# A nanobody against a predicted bacterial transcriptional regulator

The target, a predicted transcriptional regulator from bacteria or one domain of it: MITEFGKALRKLRIDRGEILKTMAEKLNMTSSYLSAIECGKRNIPSDLISKLASIYDLTEEEQEILSEARDKSLTSIEIELSTNNAFKRDLALQFARKFDDMDDELAEQILKFLNHNKEE

The starting nanobody, numbered sequentially rather than by an antibody scheme: DVQLVESGGGLVQAGGSLGLSCAASGTKSNDNDMGWYRQAPGKQREMVATSTTSGITSYADSAKGRFTISRDNAKNTVYLQMNSLKPEDTAVYYCNYGEQVDADGLQEYWGQGTQVTVSS

A model of the two together, with the target as the first chain:
């Protein structure tokens, strides 16, 4: 099963006329390791997109496409609770506790609220 | 077909060392990846270490600094030296052999697995 990040890497290889082995060699890794990353069996190294950008001369738009695909491939997130803001801390904890009970309608409303704040 | 025979598993105390070996037969490619995956009870199988015939290696973060993969290409044999073993290393360890079959695909073969148990 291929992740969204894996799909983005395969598209990059298709656009550049390369195969899995070629990309893995340029990244100095095994084809097995790169394949595991693409299928979600390995975490995506934090420097992988920057390495790809250097190797393939990626534009900022291309790097953003990879970053978005990486974010979509996440199965969990962590929120650091070391902030001094008690309101944000309580918000994070409440969100984590209520996430499994949240239906899609509520989730959409929360997303619209978050996006509305940014656009103002 | 490629067949893989693992050996070297067993019971060891925490802090100890253990060496695994895996011999491949029926191979047709001189350009392949071999490596080790593991699966603990209730967890997904994860990559531990892989190596190409040219000596490029990849390690899981949990293995770096403690485990060393090596190969004898003449014997089509891969080895995993595991040092400083911890109880969380307890798992069935599977040998893996992979060769590229198309632009993005690996044909993979798996051993039957060997149990490694690390007691506290």

Nothing here has been assayed; every structure and every effect on binding is a model's prediction.

## The binder's three loops

One would expect the Asp104Arg mutant to bind about as tightly as the starting design. The mutation reverses a charge in the binder's CDR3, but neither version docks in a definite way, so the charge has no identifiable partner. The starting design is kept.

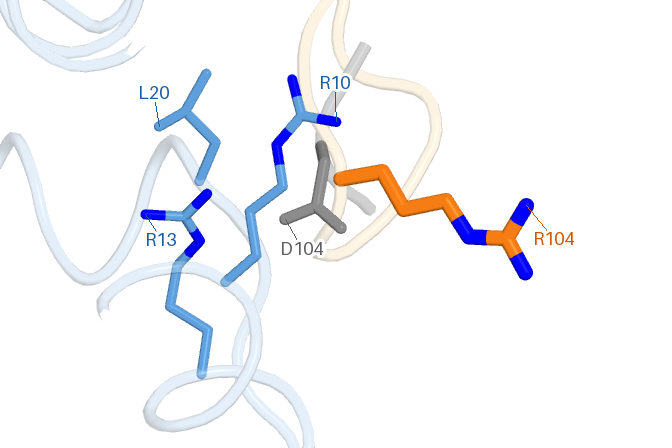
Binder mutation Asp104Arg, with the old side chain gray, the new one orange, and target Arg10, Arg13 and Leu20 blue. Here and below, any dashes link polar atoms that lie close in one sampled model; the description keeps to bonds found in a majority of the models.

For Asp31Ala with Ser58Tyr, the computed verdict is worsened binding. CDR1 loses a carboxylate and CDR2 trades a small hydroxyl side chain for a phenol. With the binder's placement still uncertain, neither can be singled out, and both are dropped.

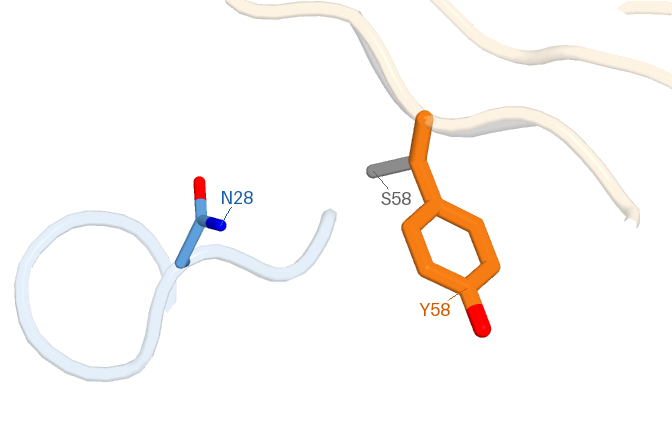
Ser58Tyr with target Asn28, the old binder laid onto the new pose.

By the model's reckoning, the mutant carrying Gln100Leu and Ala103Asp is a weaker binder than the starting design. CDR3 exchanges an amide for a hydrocarbon and acquires a negative charge, but there are no dependable contacts to explain the decline.

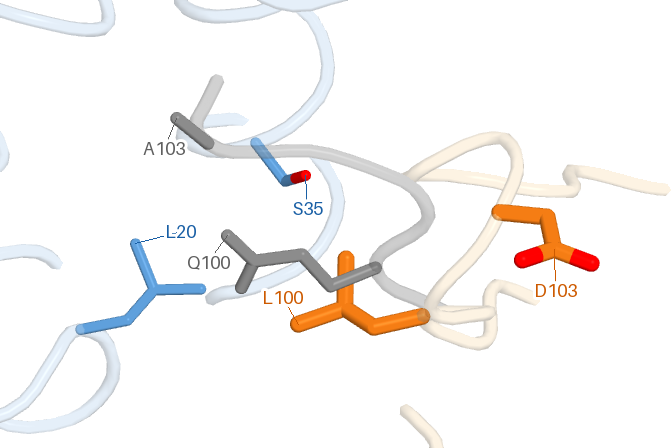
Gln100Leu and Ala103Asp with target Leu20 and Ser35, the old binder laid onto the new pose.

Swapping in Asp33Tyr is predicted to leave the nanobody a weaker binder. A large aromatic ring replaces a short acid in CDR1, and the complex remains ill defined. Asp33 stays.

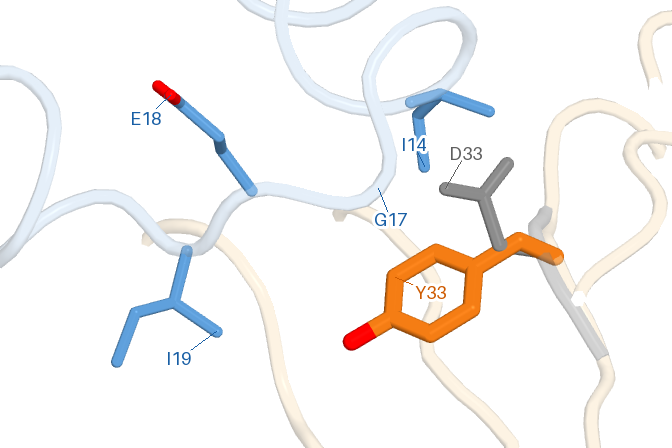
Asp33Tyr with target Ile14, Gly17, Glu18 and Ile19, the old binder laid onto the new pose.

Given Thr50Gly and Ile56Thr, the model expects diminished binding. Both mutations strip nonpolar surface from CDR2. That could leave less to bury against the target, although no reliable structure supports the idea.

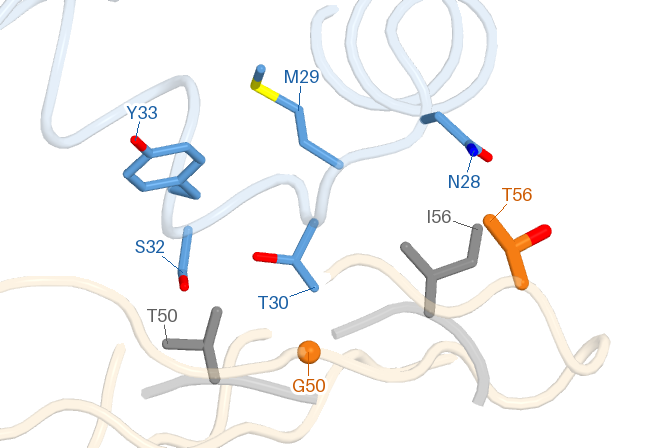
Thr50Gly and Ile56Thr with target Asn28, Met29, Thr30, Ser32 and Tyr33.

Consider Leu106Pro, which hurts predicted binding. Proline restricts the CDR3 backbone and removes an amide hydrogen, but the docking is too uncertain to show whether this or the missing leucine matters.

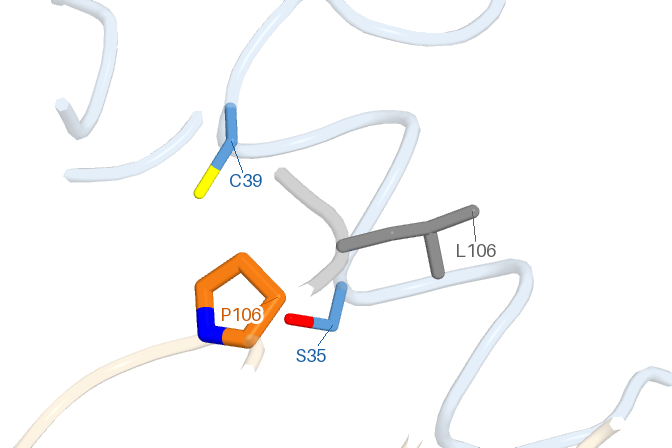
Leu106Pro with target Ser35 and Cys39, the old binder laid onto the new pose.

One would expect the mutant with Thr52Tyr and Ala103Gly to bind more weakly than the starting design. It adds bulk to CDR2 and flexibility to CDR3 without settling on the target. The starting sequence is still the best design so far.

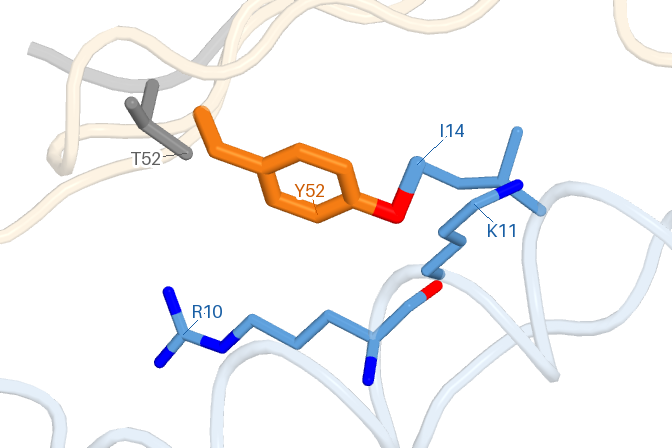
Thr52Tyr with target Arg10, Lys11 and Ile14, the old binder laid onto the new pose.

For Asp33Glu, the computed verdict is greatly improved binding. The nanobody now takes up a well-defined position, in which Glu33 lies against target Thr30 and Ser31 and hydrogen-bonds to both the backbone and the side chains of target Ser31 and Ser32. Backbone amides and serine hydroxyls are good donors for a carboxylate. Since the charge is unchanged, the gain probably comes from the reach of one extra methylene. This mutant becomes the best design so far.

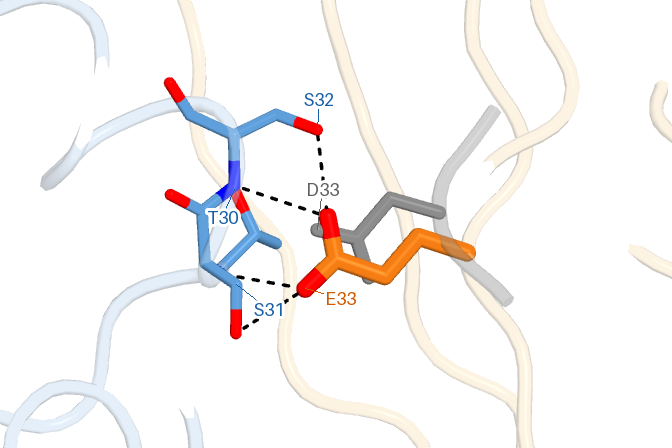
Asp33Glu with target Thr30, Ser31 and Ser32.

## Around target Thr30, Ser31, Ser32 and Lys21

By the model's reckoning, the Glu33Thr mutant is a far weaker binder than the best design so far. The defined docking disappears, and with it the hydrogen bonds to target Ser31 and Ser32. Short, branched and neutral, threonine presumably cannot stand in for an extended carboxylate. Glu33 is retained.

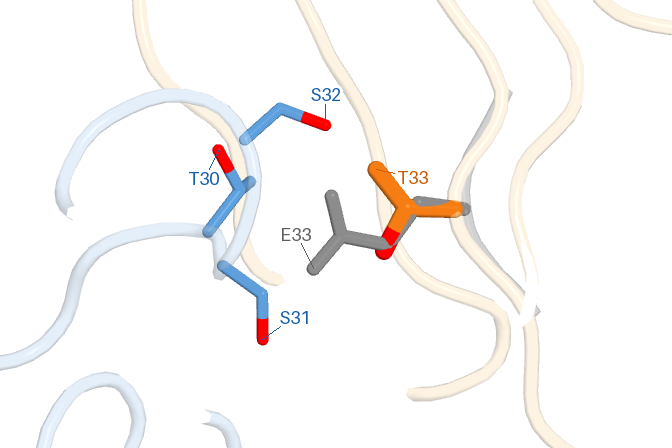
Glu33Thr laid onto the earlier pose, with target Thr30, Ser31 and Ser32.

Swapping in Thr50Asn and Thr52Val is predicted to give a weaker binder. Both CDR2 positions still touch target Thr30, but position 50 no longer hydrogen-bonds to it, and the binder's framework residue Met47 loses contact with target Ser32. Valine preserves the shape and packing of Thr52, so the missing hydroxyl at position 50 is the likelier cause, though the pair does not isolate it. Neither mutation is kept.

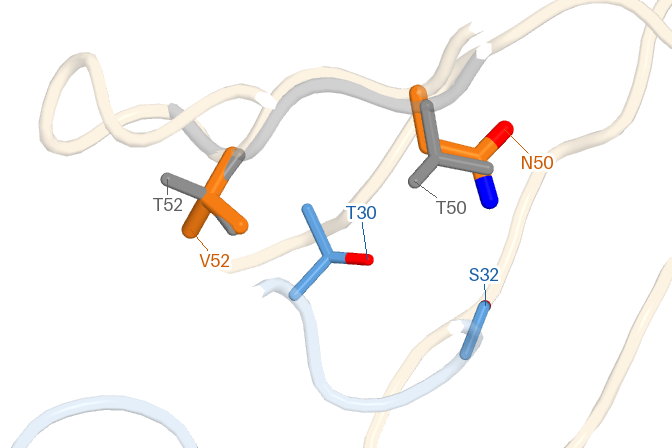
Thr50Asn and Thr52Val with target Thr30 and Ser32.

Given Asp31Lys and Glu33Tyr, the model expects sharply diminished binding. Binder Asp31 ordinarily forms a salt bridge with target Lys21, whereas lysine would bring like charges together. Tyrosine removes the carboxylate that engages the two target serines. Either change could explain why this mutant can no longer be placed reliably, and both are discarded.

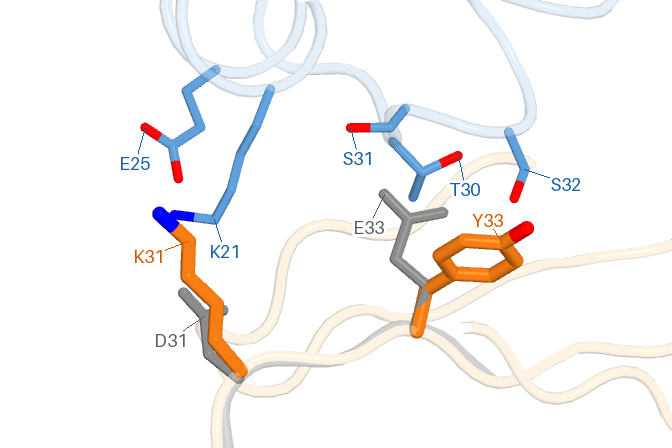
Asp31Lys and Glu33Tyr laid onto the earlier pose, with target Lys21, Glu25, Thr30, Ser31 and Ser32.

## CDR3 and its neighboring loops

Consider Ser51Ile with Gly105Asp, a pair that helps predicted binding. Binder position 51 only grazes target Thr30, whether serine or isoleucine. In CDR3, Gly105 has no lasting partner, while Asp105 forms a salt bridge with target Arg10. That charge pair is the more plausible source of the gain, although Ile51 might contribute within the nanobody itself. Both mutations join Glu33 in the best design so far.

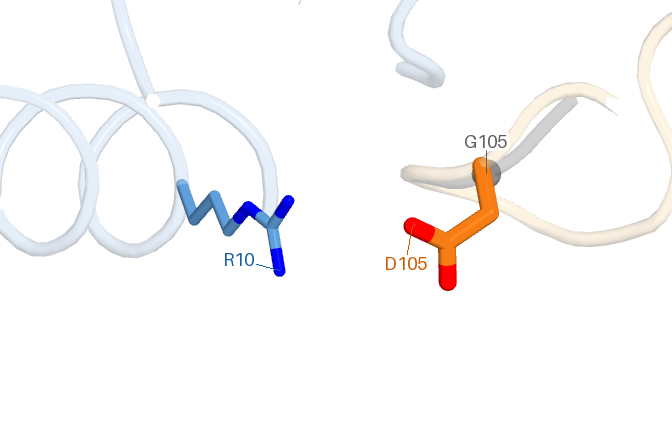
Gly105Asp with target Arg10.

One would expect the mutant with Asp31Met and Ala103Gly to bind far more weakly than the best design so far. Met31 still rests against target Lys21 but cannot form the salt bridge. Gly103 keeps the main-chain hydrogen bond to target Leu20, and the backbone of binder Asp104 even gains one to target Arg10. The lost charge pair is the apparent cost, perhaps compounded by a looser CDR3. Asp31 and Ala103 stay.

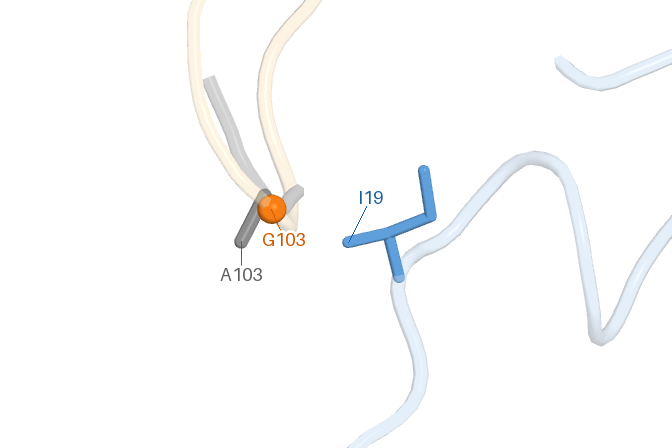
Ala103Gly with target Ile19.

For Ser58Asn with Leu106Phe, the computed verdict is much worsened binding. Locally, little changes: Asn58 keeps the hydrogen bonds to target Thr30 and the contact with target Tyr33, and adds one with Met29, while Phe106 lies against target Ser31 and Ser32 as leucine does. Elsewhere, however, binder Met47 parts from target Ser32, and binder Asp105 loses its salt bridge with target Arg10. The larger side chains may shift the whole binder enough to spoil distant contacts. Both are dropped.

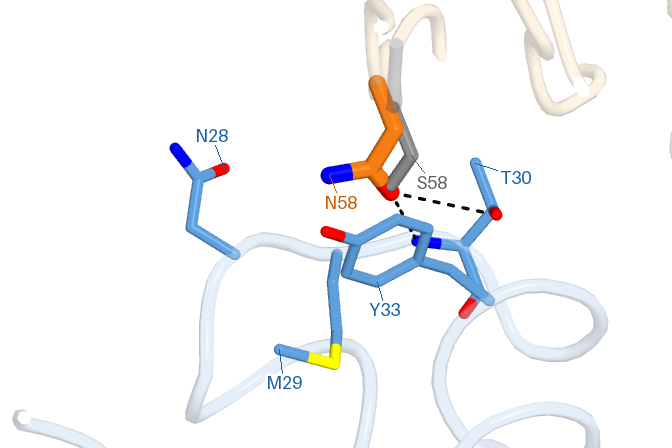
Ser58Asn with target Asn28, Met29, Thr30 and Tyr33.

By the model's reckoning, the mutant carrying Thr52Ser and Gly98Ser is a stronger binder than the best design so far. Ser98 gives CDR3 a hydrogen bond to target Ser32 where glycine has no persistent contact, and Ser52, lacking threonine's methyl, now only brushes target Thr30. Other binder residues adjust: Thr50 meets target Ser32, Ala103 meets target Ile19, and Ile56 trades target Asn28 for Thr30. The new hydrogen bond, a closer fit allowed by the smaller residue, or both may be responsible. Both mutations are carried forward.

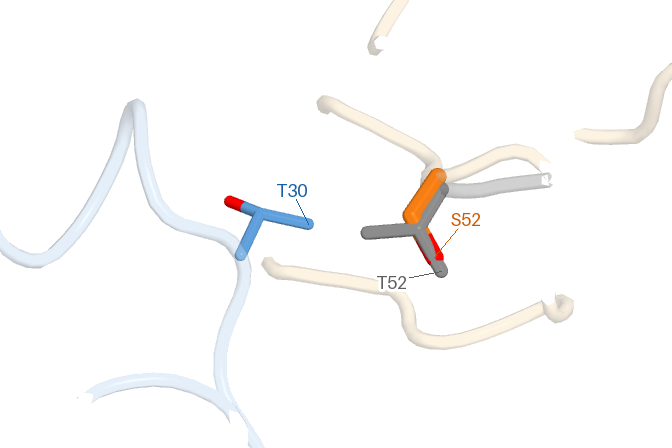
Thr52Ser with target Thr30.

## The CDR1 side of the interface

Swapping in Glu33Asp and Gln100Leu is predicted to leave a weaker binder. Asp33 still hydrogen-bonds to the backbone of both target serines and to the Ser32 side chain, but it misses the Ser31 hydroxyl, and its packing moves from Thr30 and Ser31 to Ser32. Leu100 loses glutamine's hydrogen bond to the backbone of target Lys21 and touches Leu20 instead of Ile19. Binder Ser58 also loses part of its hold on target Thr30, while binder Leu106 gains contact with target Ser35. The shorter acid seems to fit incompletely, but either mutation could carry the cost, and neither is kept.

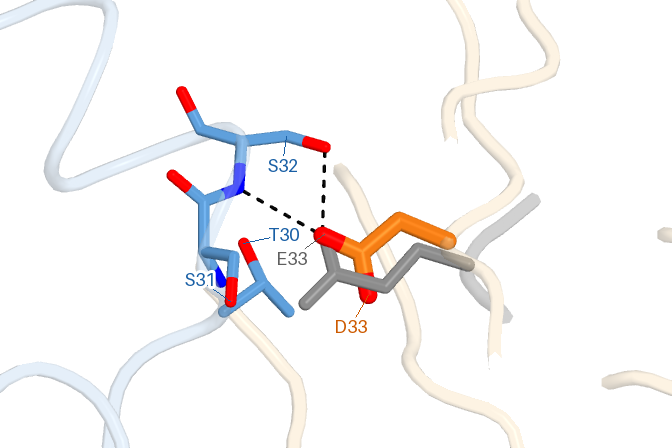
Glu33Asp with target Thr30, Ser31 and Ser32.

Given Lys28Ile, the model expects essentially unaltered binding. Neither side chain at this CDR1 position makes sustained contact with the target, which probably explains why the charge is dispensable. Binder Ser58 loses its packing against target Thr30 at no evident cost. Lys28 is retained.

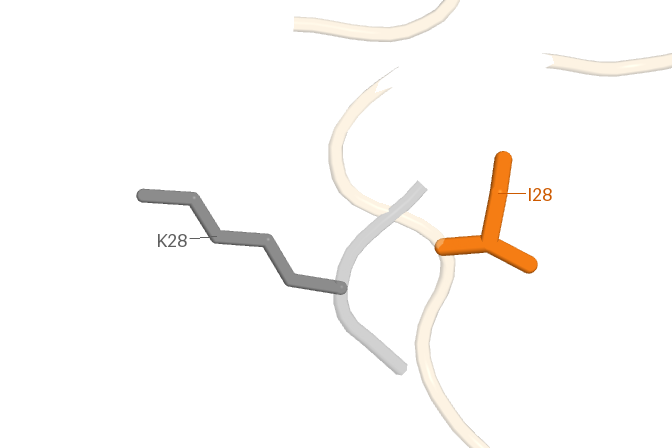
Lys28Ile, with no target residue near enough to be drawn.

## The interface as a whole

The best design overall carries Asp33Glu, Ser51Ile, Thr52Ser, Gly98Ser and Gly105Asp. Its interface is modelled with confidence, and it is predicted to bind far better than the starting nanobody.

Its sequence: DVQLVESGGGLVQAGGSLGLSCAASGTKSNDNEMGWYRQAPGKQREMVATISTSGITSYADSAKGRFTISRDNAKNTVYLQMNSLKPEDTAVYYCNYSEQVDADDLQEYWGQGTQVTVSS

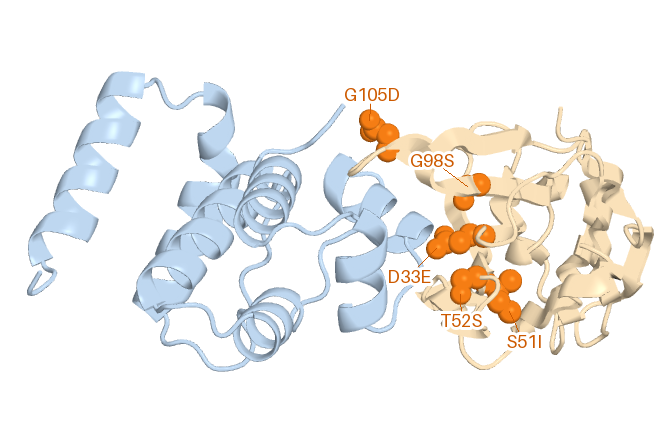
The final complex, with the target pale blue, the binder pale orange, and side chains that differ from the start as orange spheres.

The predictions favor, above all, a glutamate at binder position 33, long enough to engage the backbone and hydroxyls of target Ser31 and Ser32. It is the only gain traced to a single mutation. Around it they favor small hydroxyl side chains: Thr50 and Ser58 bonding to target Thr30, and Ser98 to target Ser32. Binder Met47, Ile56 and Leu106 supply the surrounding packing.

The target's basic residues appear to want acidic partners, with binder Asp31 facing Lys21, Asp104 facing Arg13 and Asp105 facing Arg10. CDR3 also holds the target's main chain, at Lys21 through the Gln100 amide and at Leu20 through the Ala103 backbone.

The predictions disfavor a shorter or aromatic residue at binder position 33. On the less direct evidence of paired mutations, they also disfavor removing the acid at 31, giving up the hydrogen bonds at 50 or 100, and enlarging 58 and 106 together.